A nanobody against a DUF3223 domain-containing protein

The target is a DUF3223 domain-containing protein from Betaproteobacteria.

Target sequence: MGRAISITLGAHLFKIKYDLIRFIREVVDRYQVGDYLNAEDTRFCMTLFESHSNYPDKLAPGVARIQLLIQEKGSRGFQIHKLDGTSGNISWTDCVNNRE

Starting nanobody, numbered sequentially along the chain: QVQLVESGGGLVQAGDSLTLSCAASGRTSGIFVTGWFRQHPGKEREFVASISSINGATYYADSVKGRFTISRDDVKNMVYLQMNSLKPEDTAVYYCAAVVLTPGGRRGSYKKYWGQGTQVTVSS

In silico complex, binder last:
Amino acid sequence: MGRAISITLGAHLFKIKYDLIRFIREVVDRYQVGDYLNAEDTRFCMTLFESHSNYPDKLAPGVARIQLLIQEKGSRGFQIHKLDGTSGNISWTDCVNNRE
Amino acid sequence: QVQLVESGGGLVQAGDSLTLSCAASGRTSGIFVTGWFRQHPGKEREFVASISSINGATYYADSVKGRFTISRDDVKNMVYLQMNSLKPEDTAVYYCAAVVLTPGGRRGSYKKYWGQGTQVTVSS
Repeated sequence: MGRAISITLGAHLFKIKYDLIRFIREVVDRYQVGDYLNAEDTRFCMTLFESHSNYPDKLAPGVARIQLLIQEKGSRGFQIHKLDGTSGNISWTDCVNNRE
Repeated sequence: QVQLVESGGGLVQAGDSLTLSCAASGRTSGIFVTGWFRQHPGKEREFVASISSINGATYYADSVKGRFTISRDDVKNMVYLQMNSLKPEDTAVYYCAAVVLTPGGRRGSYKKYWGQGTQVTVSS
């Protein structure tokens, strides 16, 4: 169930949380496992990731690109590749829920 | 298709300040993140600082935190590194780097561009 609050991420306005979740799933569904996100989806995800519970440290020392991968549990999720050559998973569900 | 030119390096004494500049030209609208790296004699390049073109978020290596500040001027396509309280350990060639994301239909690719570097030498 979506909450009745507006959420703005970059140029996108979402009237309820469910609309944001639907949009994120559409982003995910555009890609195959192993694909890197295009420029537009990368920019969107960067604004979404600002809501992560461990932001800004989660993104340190800076995101270079974002990849769609299979997580250990078998779900599709985002892998962030960082400027120091390291990488890590980032939960978009955390980002959505942490806006409360 | 992006060119980066660093400037502002030089010889200074410990405790001094310097400002490095990185001028970007070419197809700069696709720059996603800009950073500074440095290379000490005989060592590999190491991360110094970065700034996101998306939200202006900045990150610093622990060795420079509190002494260095990265900033940008979007009108001039410039990124700056203000270096305060310089130490002999900061002696290195400093490189500007930019990551550009290119559209690839359903999926994207990226390209990293480097400047030629500017020498910073800090004497004790």

However plausible, all structures and binding effects described here are computed, not measured.

The first mutant has lysine in place of Tyr59 in CDR2 and serine in place of Gly108 in CDR3. Modeling suggests that it binds far more loosely than the starting design, which remains the incumbent. Tyr59 lies along the target loop from Leu59 to Gly62 and hydrogen-bonds to the Pro56 backbone, while Gly108 pairs with the backbone of target Tyr36. The mutant cannot be placed reliably, and either substitution could be responsible.

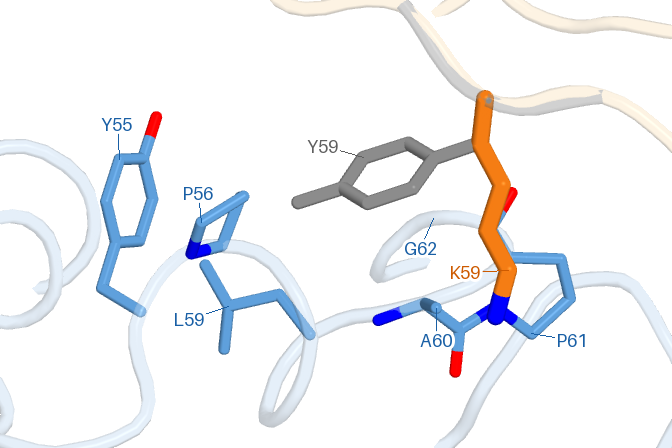
Lysine (orange) in place of Tyr59 (gray), laid onto the earlier pose beside target Pro56 and Leu59 to Gly62 (blue). In every panel, a dashed line is a polar contact in that particular model; the text follows the consensus of the predictions, so the two can differ.

If leucine is introduced in place of Ile54 in CDR2 and valine in place of Tyr110 in CDR3, binding is expected to weaken. Leucine keeps the contact with target Arg43 and adds Met46, and valine still meets target Arg65. Valine may cover that arginine less well than a flat ring does, but the contacts do not settle the cause.

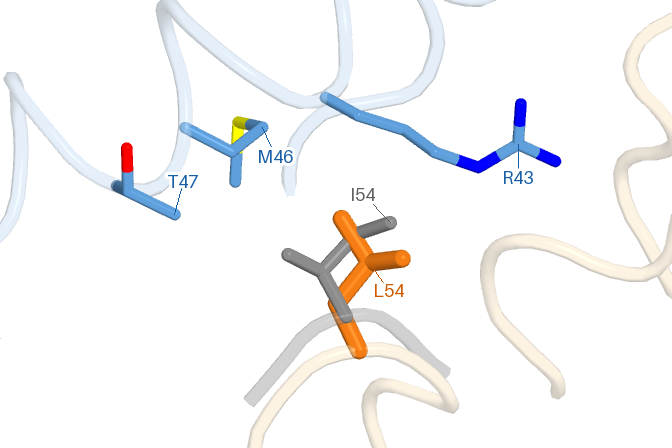
Leucine in place of Ile54, beside target Arg43, Met46 and Thr47.

With glycine in place of both Ser50 in CDR2 and Tyr110, predicted binding is weaker. The serine's hydrogen bond to the backbone of target Pro61 disappears, as does nearly all of the packing that the tyrosine supplies against target Arg65. Binder Tyr59 also loses its hold on target Pro56.

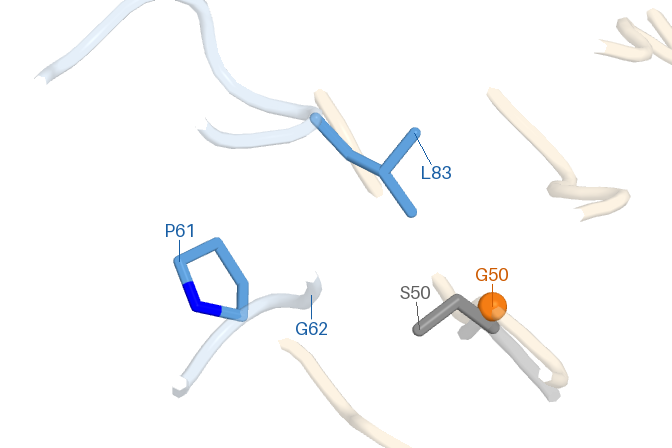
Glycine in place of Ser50, near target Pro61, Gly62 and Leu83.

The mutant with histidine in place of Tyr59 and leucine in place of Gly105 in CDR3 is predicted to bind less tightly than the incumbent. The smaller ring stays on the target loop but gives up Gly62 and the hydrogen bond to Pro56. Leucine, like glycine, only grazes target Asn38, so suspicion falls on the histidine, without proof.

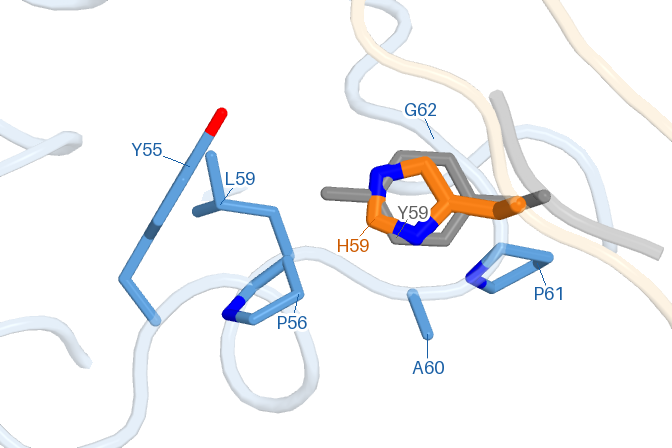
Histidine in place of Tyr59, beside target Pro56 and Leu59 to Gly62.

The modeled complex suggests that aspartate in place of Leu101 and proline in place of Tyr110, both in CDR3, leave binding about the same. Leucine's packing against target Ala39 and Thr42 gives way to a salt bridge with target Arg65, and proline touches target Tyr36 as well as Arg65. The pose shifts, drawing binder Phe32 off target Thr42, Met46 and Val63. Gains and losses may cancel, and the incumbent stays.

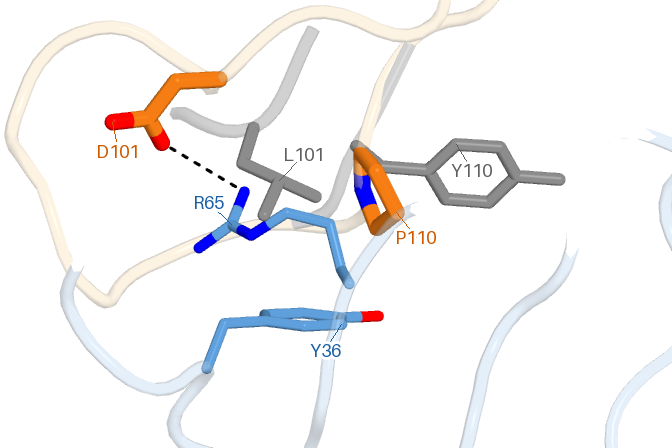
Aspartate in place of Leu101 and proline in place of Tyr110, near target Tyr36 and Arg65, with the old binder laid onto the new pose.

If leucine goes in place of Phe32 in CDR1 and valine in place of Ile54, predicted binding stays about level. Leucine retains the ring's contacts with target Thr42, Met46 and Ala64, though not Val63, while valine meets target Met46 as well as Arg43. These smaller nonpolar side chains seem adequate together, but neither is kept.

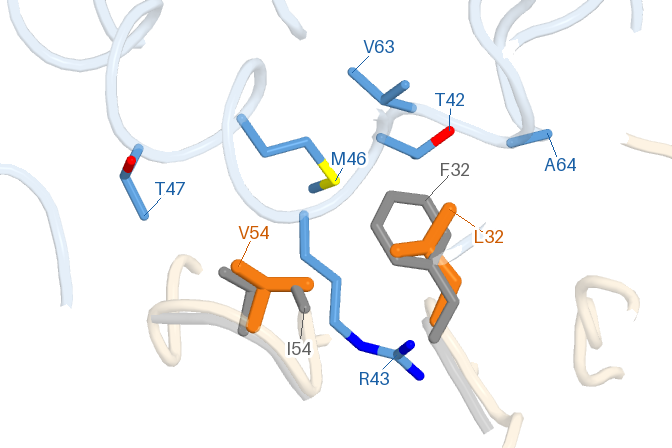
Leucine in place of Phe32 and valine in place of Ile54, among target Thr42, Arg43, Met46, Val63 and Ala64.

Binding with valine in place of Gly108 is computed to be weaker. Valine rests against target Tyr36, Leu37 and Asn38, but the backbone hydrogen bond to Tyr36 is gone, and binder Arg107 no longer packs against target Asp35. A branched side chain probably prevents the close approach that glycine allows.

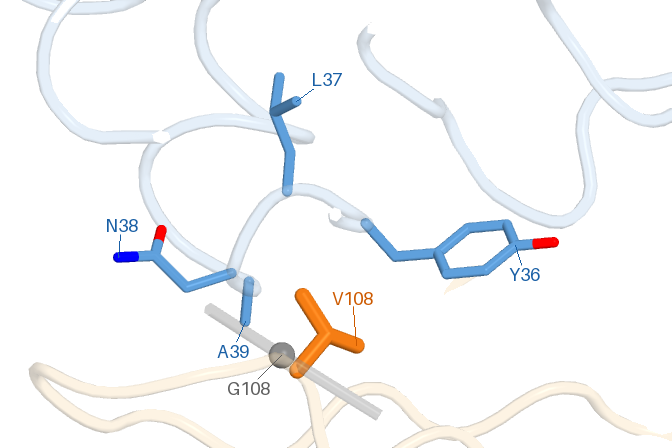
Valine in place of Gly108, beside target Tyr36 to Ala39.

The mutant with arginine in place of Ile54 is expected to bind about as well as the incumbent and is not adopted. Arginine leaves target Arg43 to lie against Met46, hydrogen-bond to Thr47 and form a salt bridge with Glu50 on the same helix. Binder Asn55 meanwhile loses its packing against Glu50 and its hydrogen bond to target Tyr55, which may offset the gain.

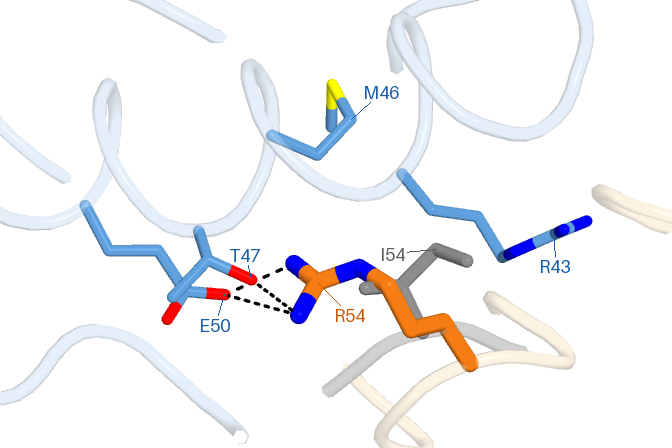
Arginine in place of Ile54, beside target Arg43, Met46, Thr47 and Glu50.

The model suggests that tyrosine in place of Phe32, with phenylalanine in place of Arg106 in CDR3, greatly loosens binding. Tyrosine keeps the old ring's contacts and adds a hydrogen bond to the backbone of target Val63. Phenylalanine leans on target Arg30 but cannot donate the hydrogen bond that Arg106 makes to its backbone. These contacts hardly explain so large a loss.

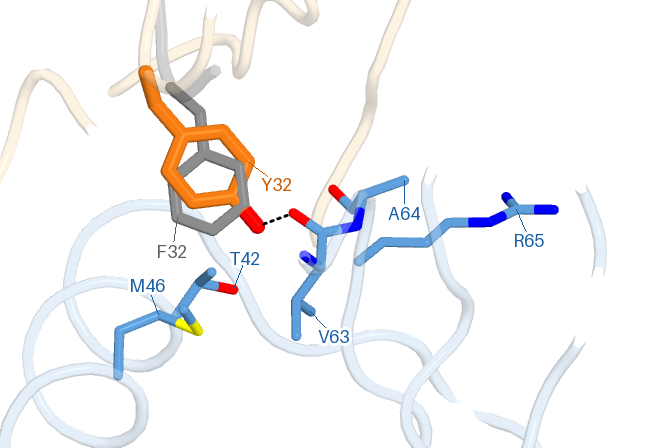
Tyrosine in place of Phe32, among target Thr42, Met46, Val63 and Ala64.

If valine alone is put in place of Tyr59, binding is predicted to weaken sharply. No dependable pose emerges. A short side chain without a hydroxyl presumably can neither span the target loop around Pro61 nor bond to the backbone of Pro56.

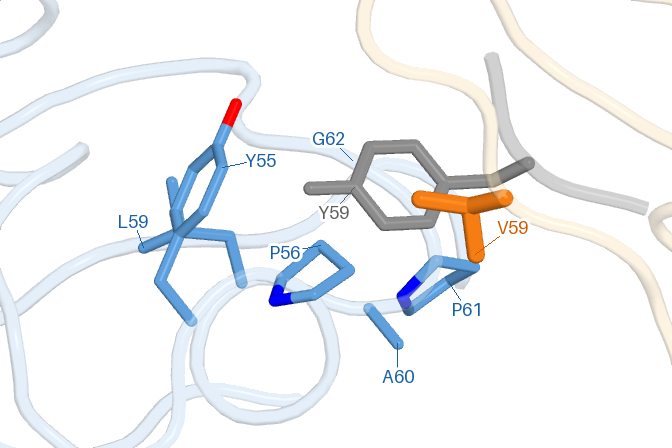
Valine in place of Tyr59, with target Pro56 and Leu59 to Gly62.

With tryptophan in place of both Val33 in CDR1 and Tyr59, modeled binding is weaker. Trp33 meets target Leu83 just as valine does. Trp59 covers target Leu59 to Gly62 but loses Pro56, hydrogen bond included, hinting that aromatic bulk alone does not reproduce tyrosine's fit.

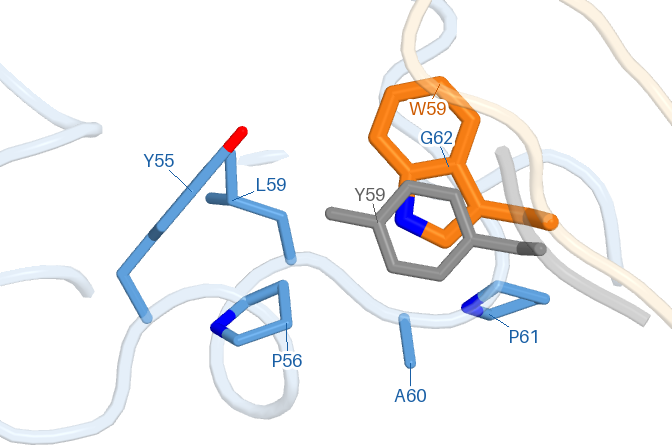
Tryptophan in place of Tyr59, beside target Pro56 and Leu59 to Gly62.

The mutant with phenylalanine in place of Ser50 and histidine in place of Leu101 is predicted to bind far less tightly than the incumbent. Its placement is uncertain. Phenylalanine may crowd target Pro61, to which serine hydrogen-bonds, or histidine may suit target Ala39 and Thr42 less well than leucine does.

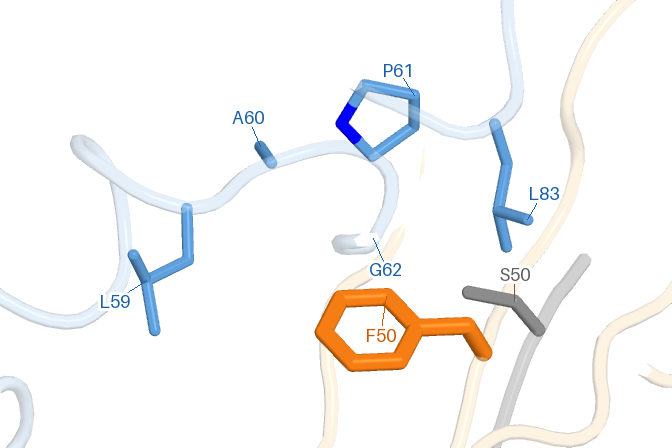
Phenylalanine in place of Ser50, with target Leu59 to Gly62 and Leu83.

The modeled complex suggests that proline in place of Arg107 in CDR3 tightens binding, making this mutant the incumbent. Proline forfeits the salt bridge to target Asp35 but still rests against that residue, and binder Arg106 now settles onto target Arg30 and Tyr31. Proline's restricted backbone may hold the loop in a shape that fits.

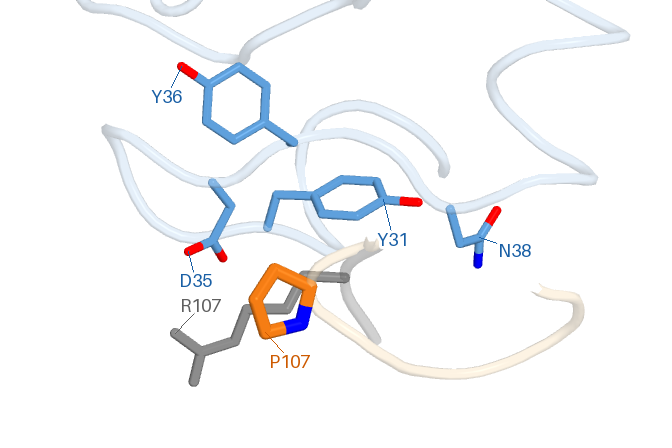
Proline in place of Arg107, near target Tyr31, Asp35 and Tyr36.

If leucine is introduced in place of Phe32 and aspartate in place of Gly108, binding is expected to fall steeply. Leucine abandons the ring's site for target Arg65, and aspartate loses the backbone pairing with target Tyr36. Nearby CDR3 contacts with target Arg30, Tyr31 and Asn38 also lapse. Since Leu32 is tolerated in an earlier pair and Val108 is harmful alone, aspartate is the likelier cause.

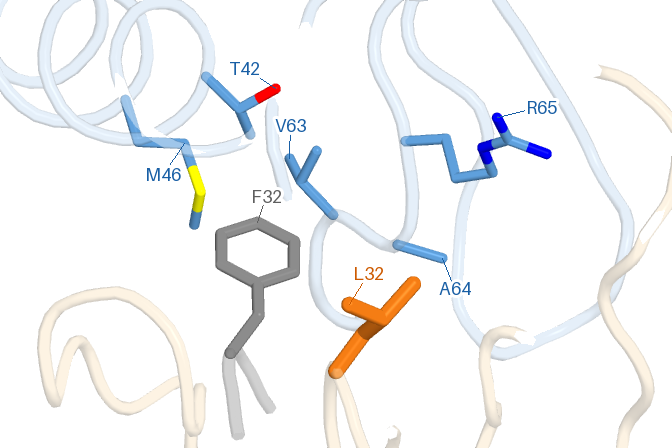
Leucine in place of Phe32, with target Thr42, Met46 and Val63 to Arg65.

With asparagine in place of Phe32 and glutamine in place of Ser52 in CDR2, predicted binding is stronger, and both are carried forward. Asparagine exchanges the ring's packing for hydrogen bonds to the backbone of target Val63 and Ala64. Where serine has no lasting contact, glutamine reaches target Met46 and Val63 and bonds to the latter's backbone. The amides appear to share the ring's former site while satisfying exposed peptide groups, though neither is tested alone.

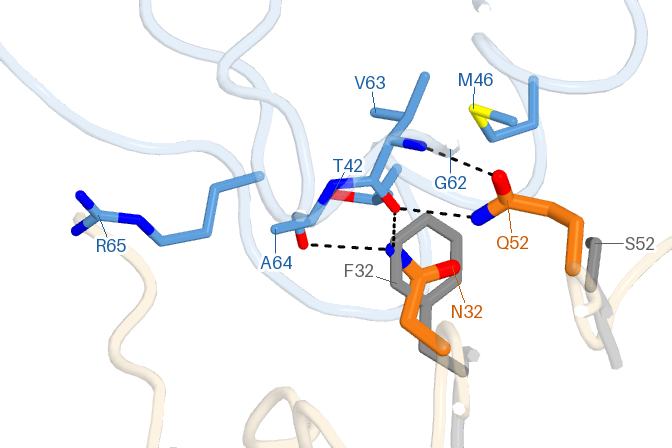
Asparagine in place of Phe32 and glutamine in place of Ser52, near target Met46, Val63 and Ala64.

The mutant with leucine in place of Val33 and valine in place of Ile54 is expected to bind less tightly than the incumbent. Leucine adds target Gly62 to the existing contacts with Ala64 and Leu83, and valine keeps isoleucine's current partners, target Arg43 and Met46. The contacts leave the decline unexplained.

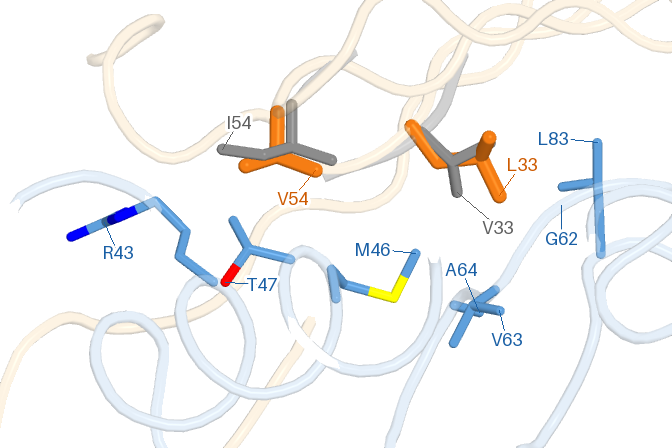
Leucine in place of Val33 and valine in place of Ile54, with target Arg43, Met46, Gly62, Ala64 and Leu83.

Modeling suggests that glycine in place of Asn55 in CDR2 and serine in place of Pro103 in CDR3 tighten binding, and both are kept. Asparagine's hydrogen bonds to target Glu50 and Tyr55 give way to a bond from the glycine backbone to Glu50. Proline only brushes target Ala39 and Glu40, whereas serine hydrogen-bonds to Glu40. Binder Ile54 also reaches target Thr47. Either substitution, or both, may supply the benefit.

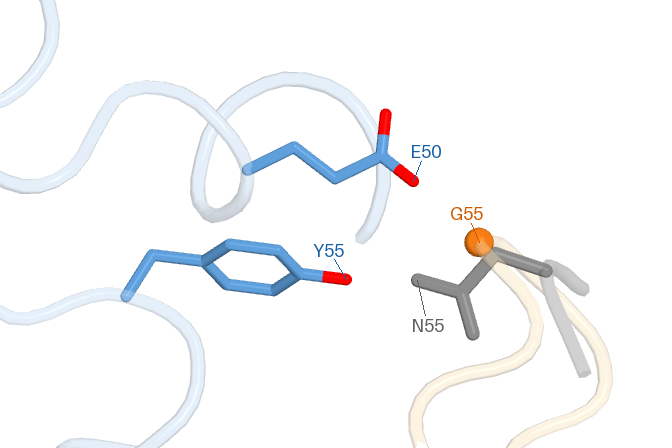
Glycine in place of Asn55, beside target Glu50 and Tyr55.

The best design overall carries Asn32, Gln52, Gly55, Ser103 and Pro107. It is predicted to bind far better than the starting nanobody, through a confidently modeled interface.

Final sequence: QVQLVESGGGLVQAGDSLTLSCAASGRTSGINVTGWFRQHPGKEREFVASIQSIGGATYYADSVKGRFTISRDDVKNMVYLQMNSLKPEDTAVYYCAAVVLTSGGRPGSYKKYWGQGTQVTVSS

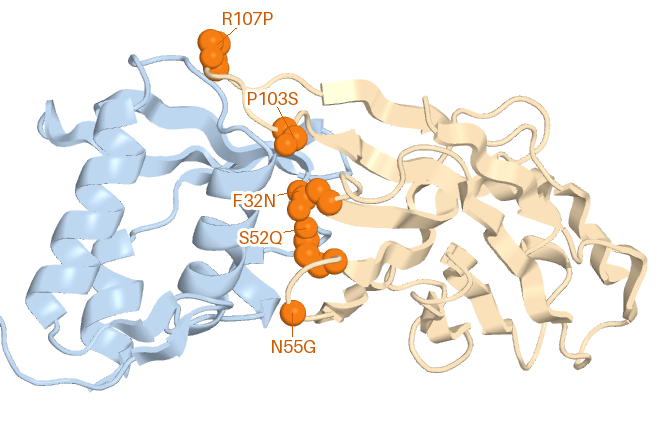
The final complex, with the target pale blue, the binder pale orange and the side chains that differ from the start as orange spheres.

Against this target, the predictions favor a binder that engages exposed loop backbone: Tyr59 spanning the target's Pro56 to Gly62 stretch, small Ser50 bonding to target Pro61, the amides Asn32 and Gln52 together at target Val63 and Ala64, and Gly108 paired with target Tyr36. They also favor Pro107 over a salt-bridging arginine, and Gly55 with Ser103 as hydrogen-bond donors to target Glu50 and Glu40. The binder's aliphatic Val33, Ile54 and Leu101 and aromatic Tyr110 provide the surrounding packing, with some latitude at position 54.

The predictions argue most directly against replacing Tyr59 or adding a side chain at Gly108. Paired substitutions also caution against bulk at binder positions 33 and 50 and an aromatic ring at 106. Extra packing is a poor guide to predicted affinity, especially when it costs a hydrogen bond to the target's backbone.